Side-chain replacements in a minibinder against dihydroneopterin aldolase

The site on dihydroneopterin aldolase from Nocardioides posed a mixed chemical problem. Its loops presented phenylalanine, proline and isoleucine side chains among many acidic residues, so a binder had to cover nonpolar surface while accommodating the neighboring charges.

Target sequence: MSDELTIAGIEAFGHHGVFDFERREGQVFIIDLTLGLDTAPAAASDDLRDTVDYGSLVAKVKTAVETDPVDLIERLADRLANVALGDDRVEWARVTVHKPDAPIDATFRDVALTITRNKRTDS

Starting binder, 87 residues: GPSPPVLLNRRLARAAYLRFRKVFRAYLKLAARIAAEGGSPEARRELARLDRLAGKYNRIKMEYKALARIYEELDESARTGRPPNLR

Every structure and binding outcome here came from computation, and none was measured. Each mutant was built on the best design so far, called the working design, and compared with it.

1. R52Q changed an arginine in the binder's second helix that only grazed target Arg24. When it came to this replacement, predicted binding stayed about where it was. Gln52 also grazed Arg24, which suggested that the charge at this peripheral position mattered little.

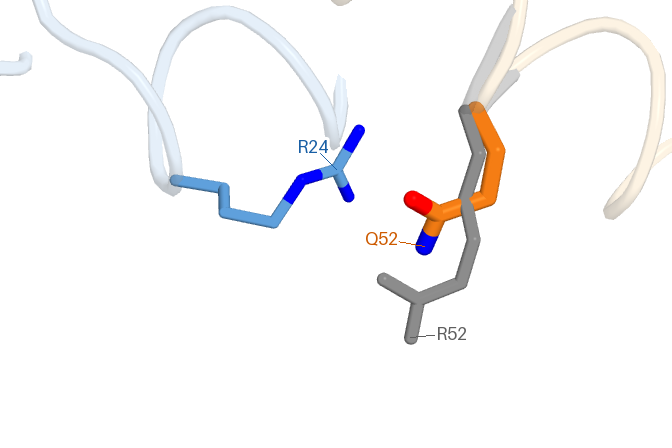
R52Q beside target Arg24, with the old side chain in gray, the new one in orange and target residues in blue. Dashes in these pictures mark polar contacts in a single prediction; some don't hold up in repeat predictions, and the text doesn't count them.

2. Y27P replaced a first-helix tyrosine that lay against target Phe19. When it was introduced into the working design, modelled binding was greatly weakened. Pro27 still reached Phe19, but contacts shifted elsewhere: binder Phe24 left target Phe21, and binder Arg25 lost its salt bridge to target Asp105. Proline lacks a backbone NH and probably distorted the helix.

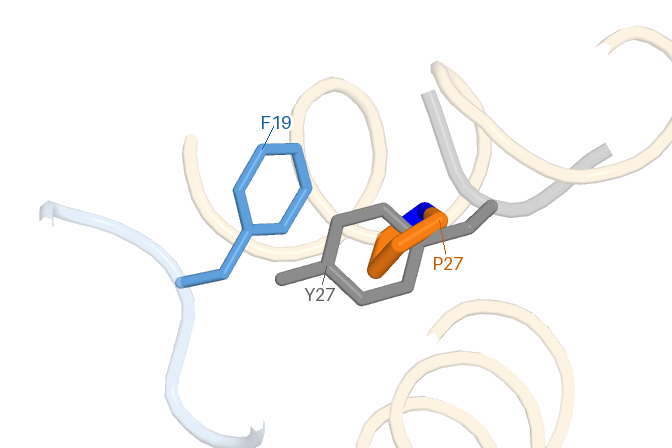
Y27P beside target Phe19.

3. E73R reversed the charge of a second-helix residue that had no lasting contact with the target. Predicted affinity stayed put. Arg73 found no partner either, apparently lying too far from the acidic surface to benefit.

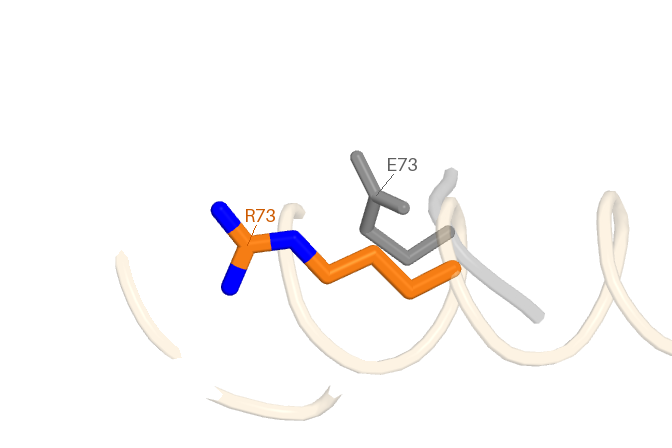
E73R, with no target residue close enough to be drawn.

4. K61R changed a second-helix lysine that brushed target Asp101. With this replacement, computed binding held steady. Arg61 lay against Asp101, forming a salt bridge and a hydrogen bond to its backbone, and binder Arg21 gained a hydrogen bond to target Thr107. Binder Lys65 already paired with Asp101, so another cation may have added little.

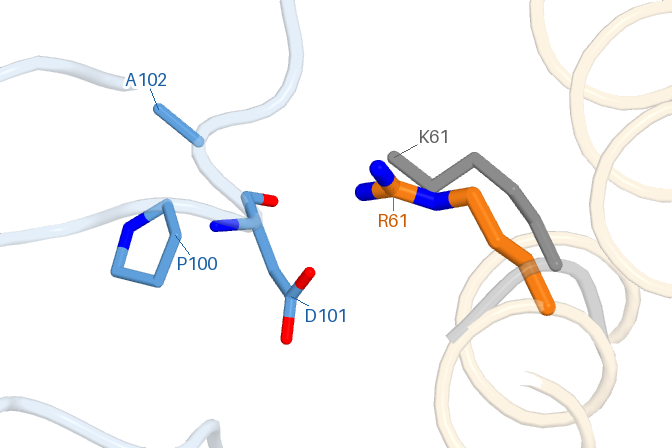
K61R beside target Pro100, Asp101 and Ala102.

5. D51F removed a second-helix aspartate that, although close to the like-charged target Asp20, formed a salt bridge with target Arg24, touched target Phe21 and hydrogen-bonded to its backbone. Relative to the working design, the mutant was predicted to be a far poorer binder. It could not be placed reliably on the target, probably because a bulky ring could supply neither polar interaction.

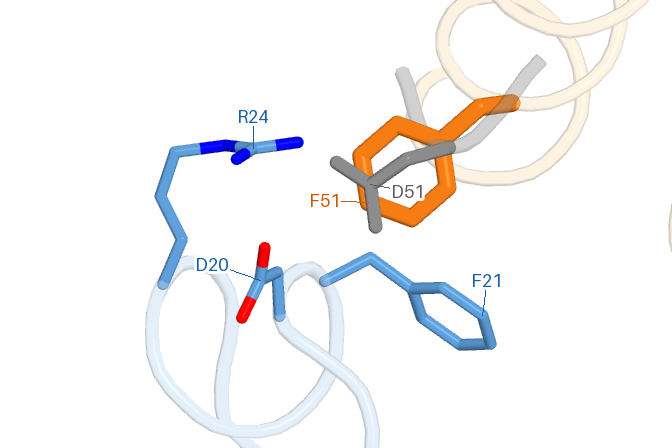
D51F beside target Asp20, Phe21 and Arg24.

6. R52H put histidine in place of the binder arginine that skimmed target Arg24. Here, predicted binding stayed much as it was. His52 rested more fully against Arg24, but as with glutamine, the position seemed to have little influence.

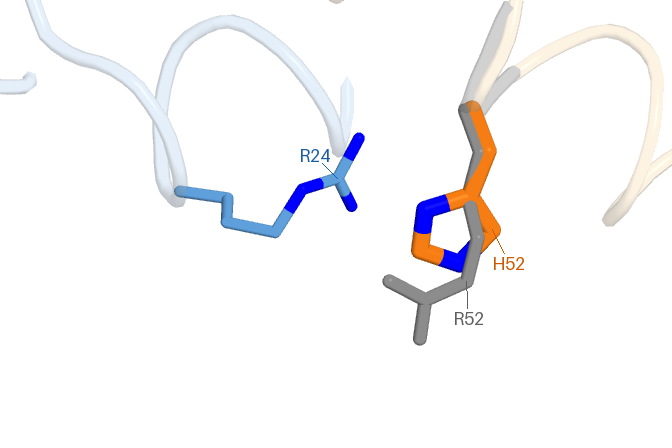
R52H beside target Arg24.

7. R21P replaced a first-helix arginine that leaned on target Asp105. When it was introduced, modelled binding was sharply weakened. Pro21 scarcely reached Asp105, binder Arg25 no longer lay against that residue, and binder Tyr17 lost its hydrogen bond to the backbone of target Ala106. A mid-helix proline likely disturbed its neighbors as well as removing a contact.

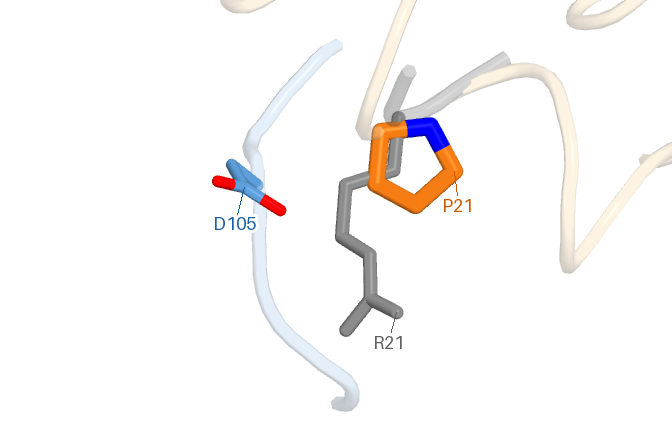
R21P beside target Asp105.

8. F24K replaced the first-helix phenylalanine nestled among target Phe19, Phe21, Pro103 and Ile104. Predicted affinity decreased steeply, and no dependable arrangement of the complex emerged. Lysine presumably brought a charge into a nonpolar hollow while giving up the ring that had filled it.

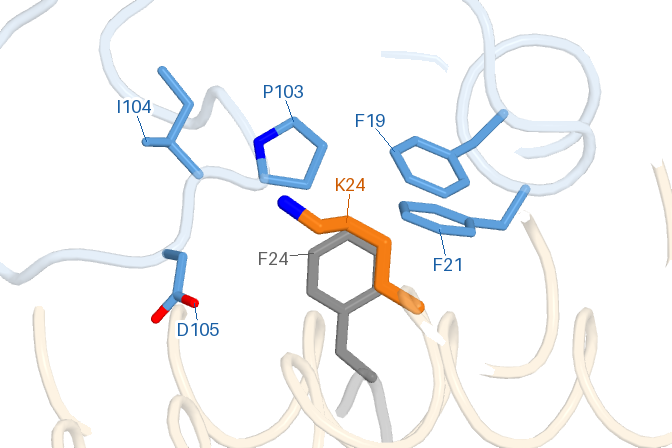
F24K beside target Phe19, Phe21, Pro103, Ile104 and Asp105.

9. R14E reversed the charge of a first-helix residue with no persistent target contact. With it, computed binding improved, and the mutant became the working design. Glu14 had no steady partner either. Elsewhere, binder Arg69 gained a salt bridge to target Glu11, while binder Arg25 stopped resting against target Asp105. These contacts did not clearly explain the gain.

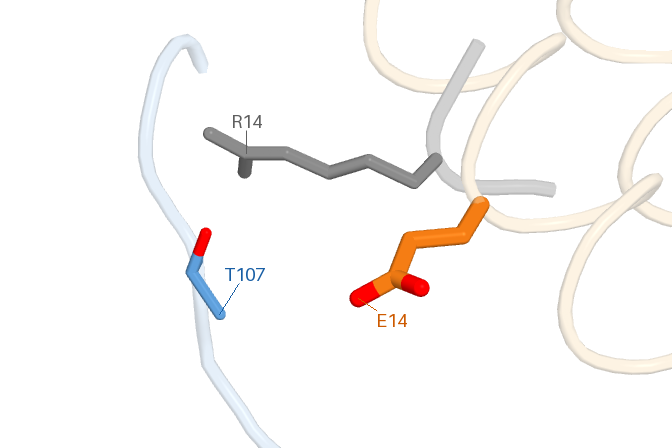
R14E beside target Thr107.

10. F20L changed a first-helix phenylalanine that touched target Phe21 and Pro103. Relative to the working design, it gave a much poorer predicted binder. Leu20 kept no stable hold on the target, although binder Asn58 and Lys61 settled against target Phe21 and Asp101, respectively. Being nonpolar was apparently insufficient without the ring's reach and flat face.

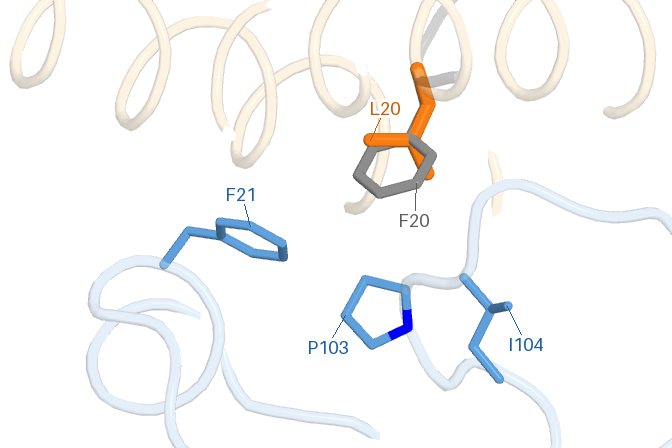
F20L beside target Phe21, Pro103 and Ile104.

11. M62Y replaced a second-helix methionine lying against target Gln27 and Asp101. In this case, predicted binding got worse. Tyr62 left both residues for target Phe13 and Val28, and new contacts from binder Arg21 and Lys61 did not compensate. The rigid ring perhaps could not occupy the space that flexible methionine had used.

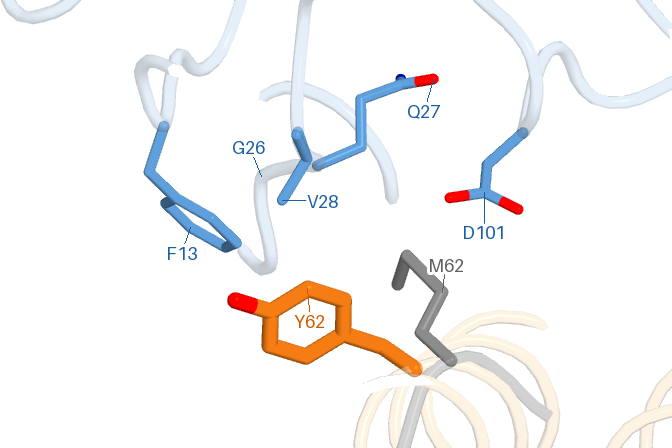
M62Y beside target Phe13, Gly26, Gln27, Val28 and Asp101.

12. R69N removed the second-helix arginine that paired with target Glu11. When it was introduced, modelled binding was left essentially unchanged. Asn69 made no lasting contact, so the salt bridge appeared dispensable and was unlikely to explain the gain from R14E.

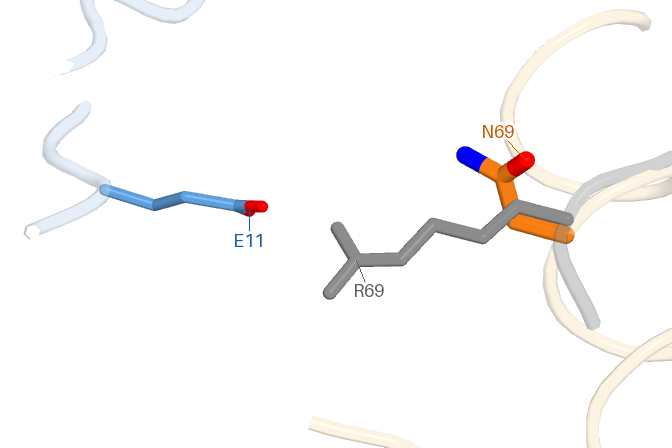
R69N beside target Glu11.

13. Y17N shortened a first-helix tyrosine that hydrogen-bonded to the backbone of target Ile104 and Ala106. Predicted affinity stayed about level. Asn17 only brushed target Ala106 and Thr107, suggesting that the lost bonds had offered little net advantage, perhaps because water could replace them.

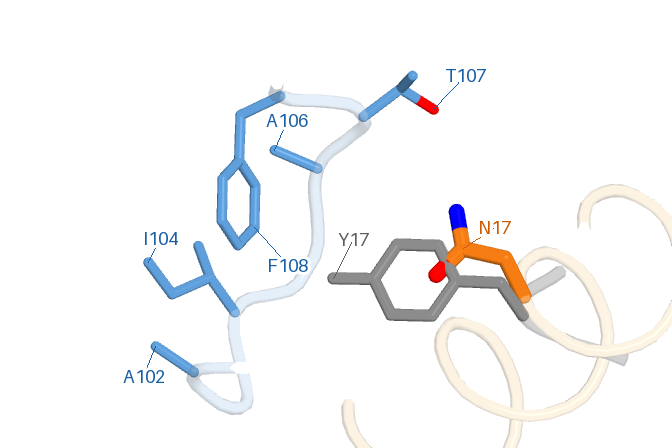
Y17N beside target Ala102, Ile104, Ala106, Thr107 and Phe108.

14. R69H substituted histidine for the binder arginine bridging to target Glu11. With this replacement, computed binding held steady. His69 had no regular partner, while binder Arg21 hydrogen-bonded to target Thr107 and binder Arg25 settled back against target Asp105. The bridge to Glu11 again seemed optional.

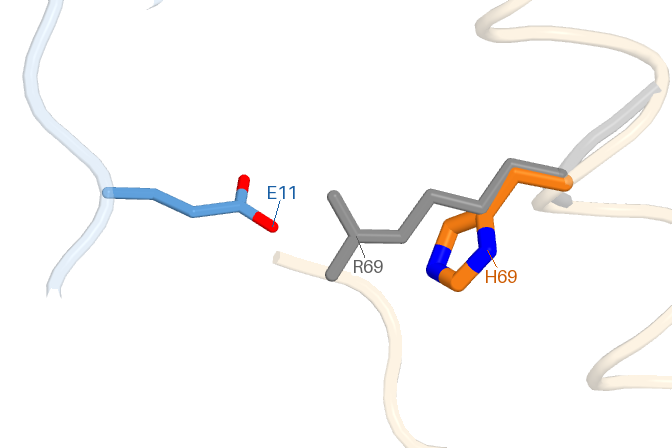
R69H beside target Glu11.

15. D51Y replaced the binder aspartate that engaged target Arg24 and the backbone of target Phe21. Relative to the working design, the mutant was predicted to bind far more poorly, and its position on the target was uncertain. Tyrosine, like phenylalanine, evidently could not stand in for a compact carboxylate, despite its hydroxyl.

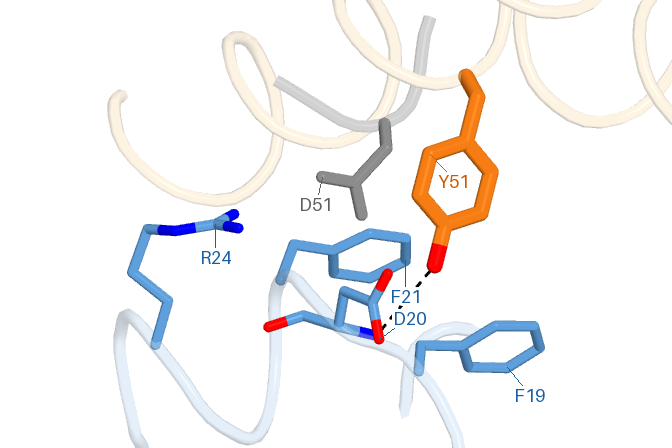
D51Y beside target Phe19, Asp20, Phe21 and Arg24.

16. N58F enlarged a second-helix asparagine that only lightly touched target Phe21 and Asp101. When it came to this replacement, predicted binding got better, and the mutant became the working design, retaining R14E. Phe58 lay against target Phe21, Glu22, Glu25, Gln27 and Asp101. The ring probably filled a gap, meeting both an aromatic neighbor and the carbon-rich stems of polar side chains.

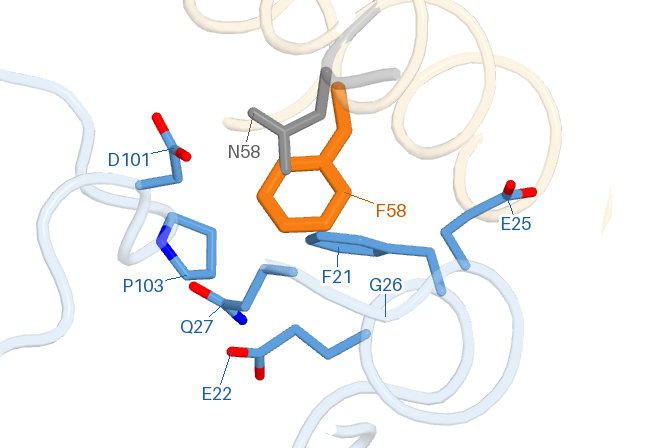
N58F beside target Phe21, Glu22, Glu25, Gly26, Gln27, Asp101 and Pro103.

17. F58W enlarged the binder ring that now spanned target Phe21, Glu22, Glu25, Gln27 and Asp101. When it was introduced, modelled binding was essentially unchanged, so Phe58 stayed. Trp58 kept those partners, reached target Gly26 and hydrogen-bonded to the Asp101 backbone. Either ring seemed sufficient to fill the gap.

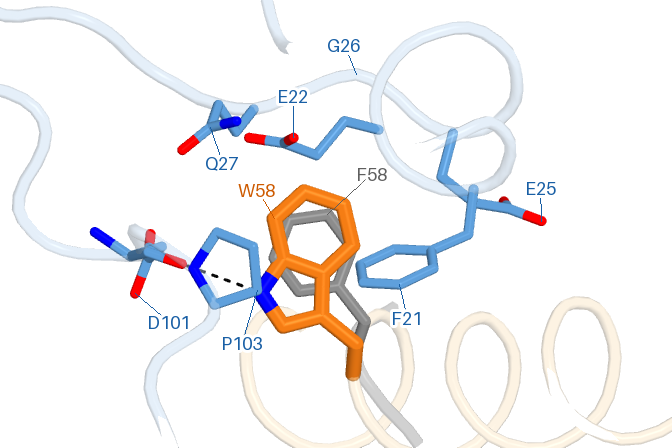
F58W beside target Phe21, Glu22, Glu25, Gly26, Gln27, Asp101 and Pro103.

18. F24W enlarged the binder ring seated among target Phe19, Phe21, Pro103 and Ile104. Predicted affinity dropped sharply. Trp24 kept Phe19 and Phe21 but lost Pro103 and Ile104. Binder Tyr27 and Leu28 also came away from target Phe19, and binder Asp51 no longer rested against target Phe21. Together with F24K, this suggested a hollow selective for both size and nonpolar character.

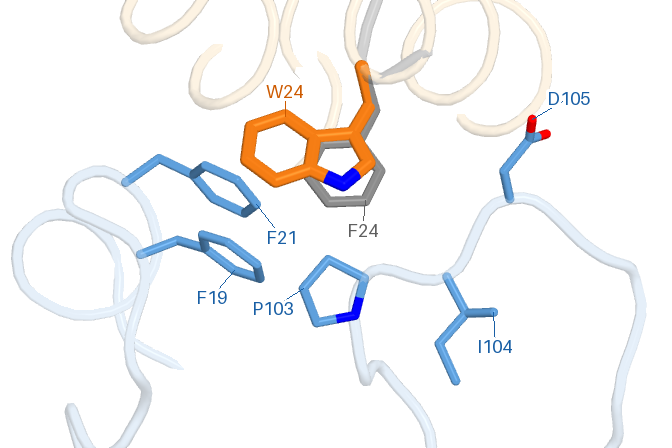
F24W beside target Phe19, Phe21, Pro103, Ile104 and Asp105.

The best design overall carried R14E+N58F. It was predicted to bind far better than the starting binder, and its interface was modelled with confidence.

Final binder: GPSPPVLLNRRLAEAAYLRFRKVFRAYLKLAARIAAEGGSPEARRELARLDRLAGKYFRIKMEYKALARIYEELDESARTGRPPNLR

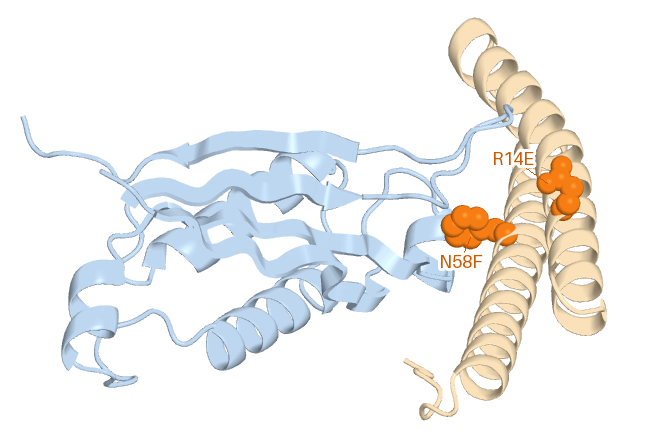
The final complex, with the target in pale blue, the binder in pale orange and the side chains that differ from the start as orange spheres.

For this target, the predictions favored an aromatic core with a polar anchor. Binder positions 20 and 24 were best served by phenylalanine, together covering target Phe19, Phe21, Pro103 and Ile104. Position 58 favored phenylalanine or tryptophan beside target Phe21. Position 51 favored aspartate, engaging target Arg24 and the Phe21 backbone, and position 62 preferred methionine to tyrosine. Glutamate was favored over arginine at 14, for reasons the contacts left open.

Basic binder residues faced target Glu25, Asp101 and Asp105, but neither adding a salt bridge from position 61 nor removing one from 69 shifted predicted binding appreciably. Positions 17, 52 and 73 also tolerated the replacements tried. The predictions argued against proline at binder positions 21 and 27, leucine at 20, lysine or tryptophan at 24, and aromatic rings in place of Asp51.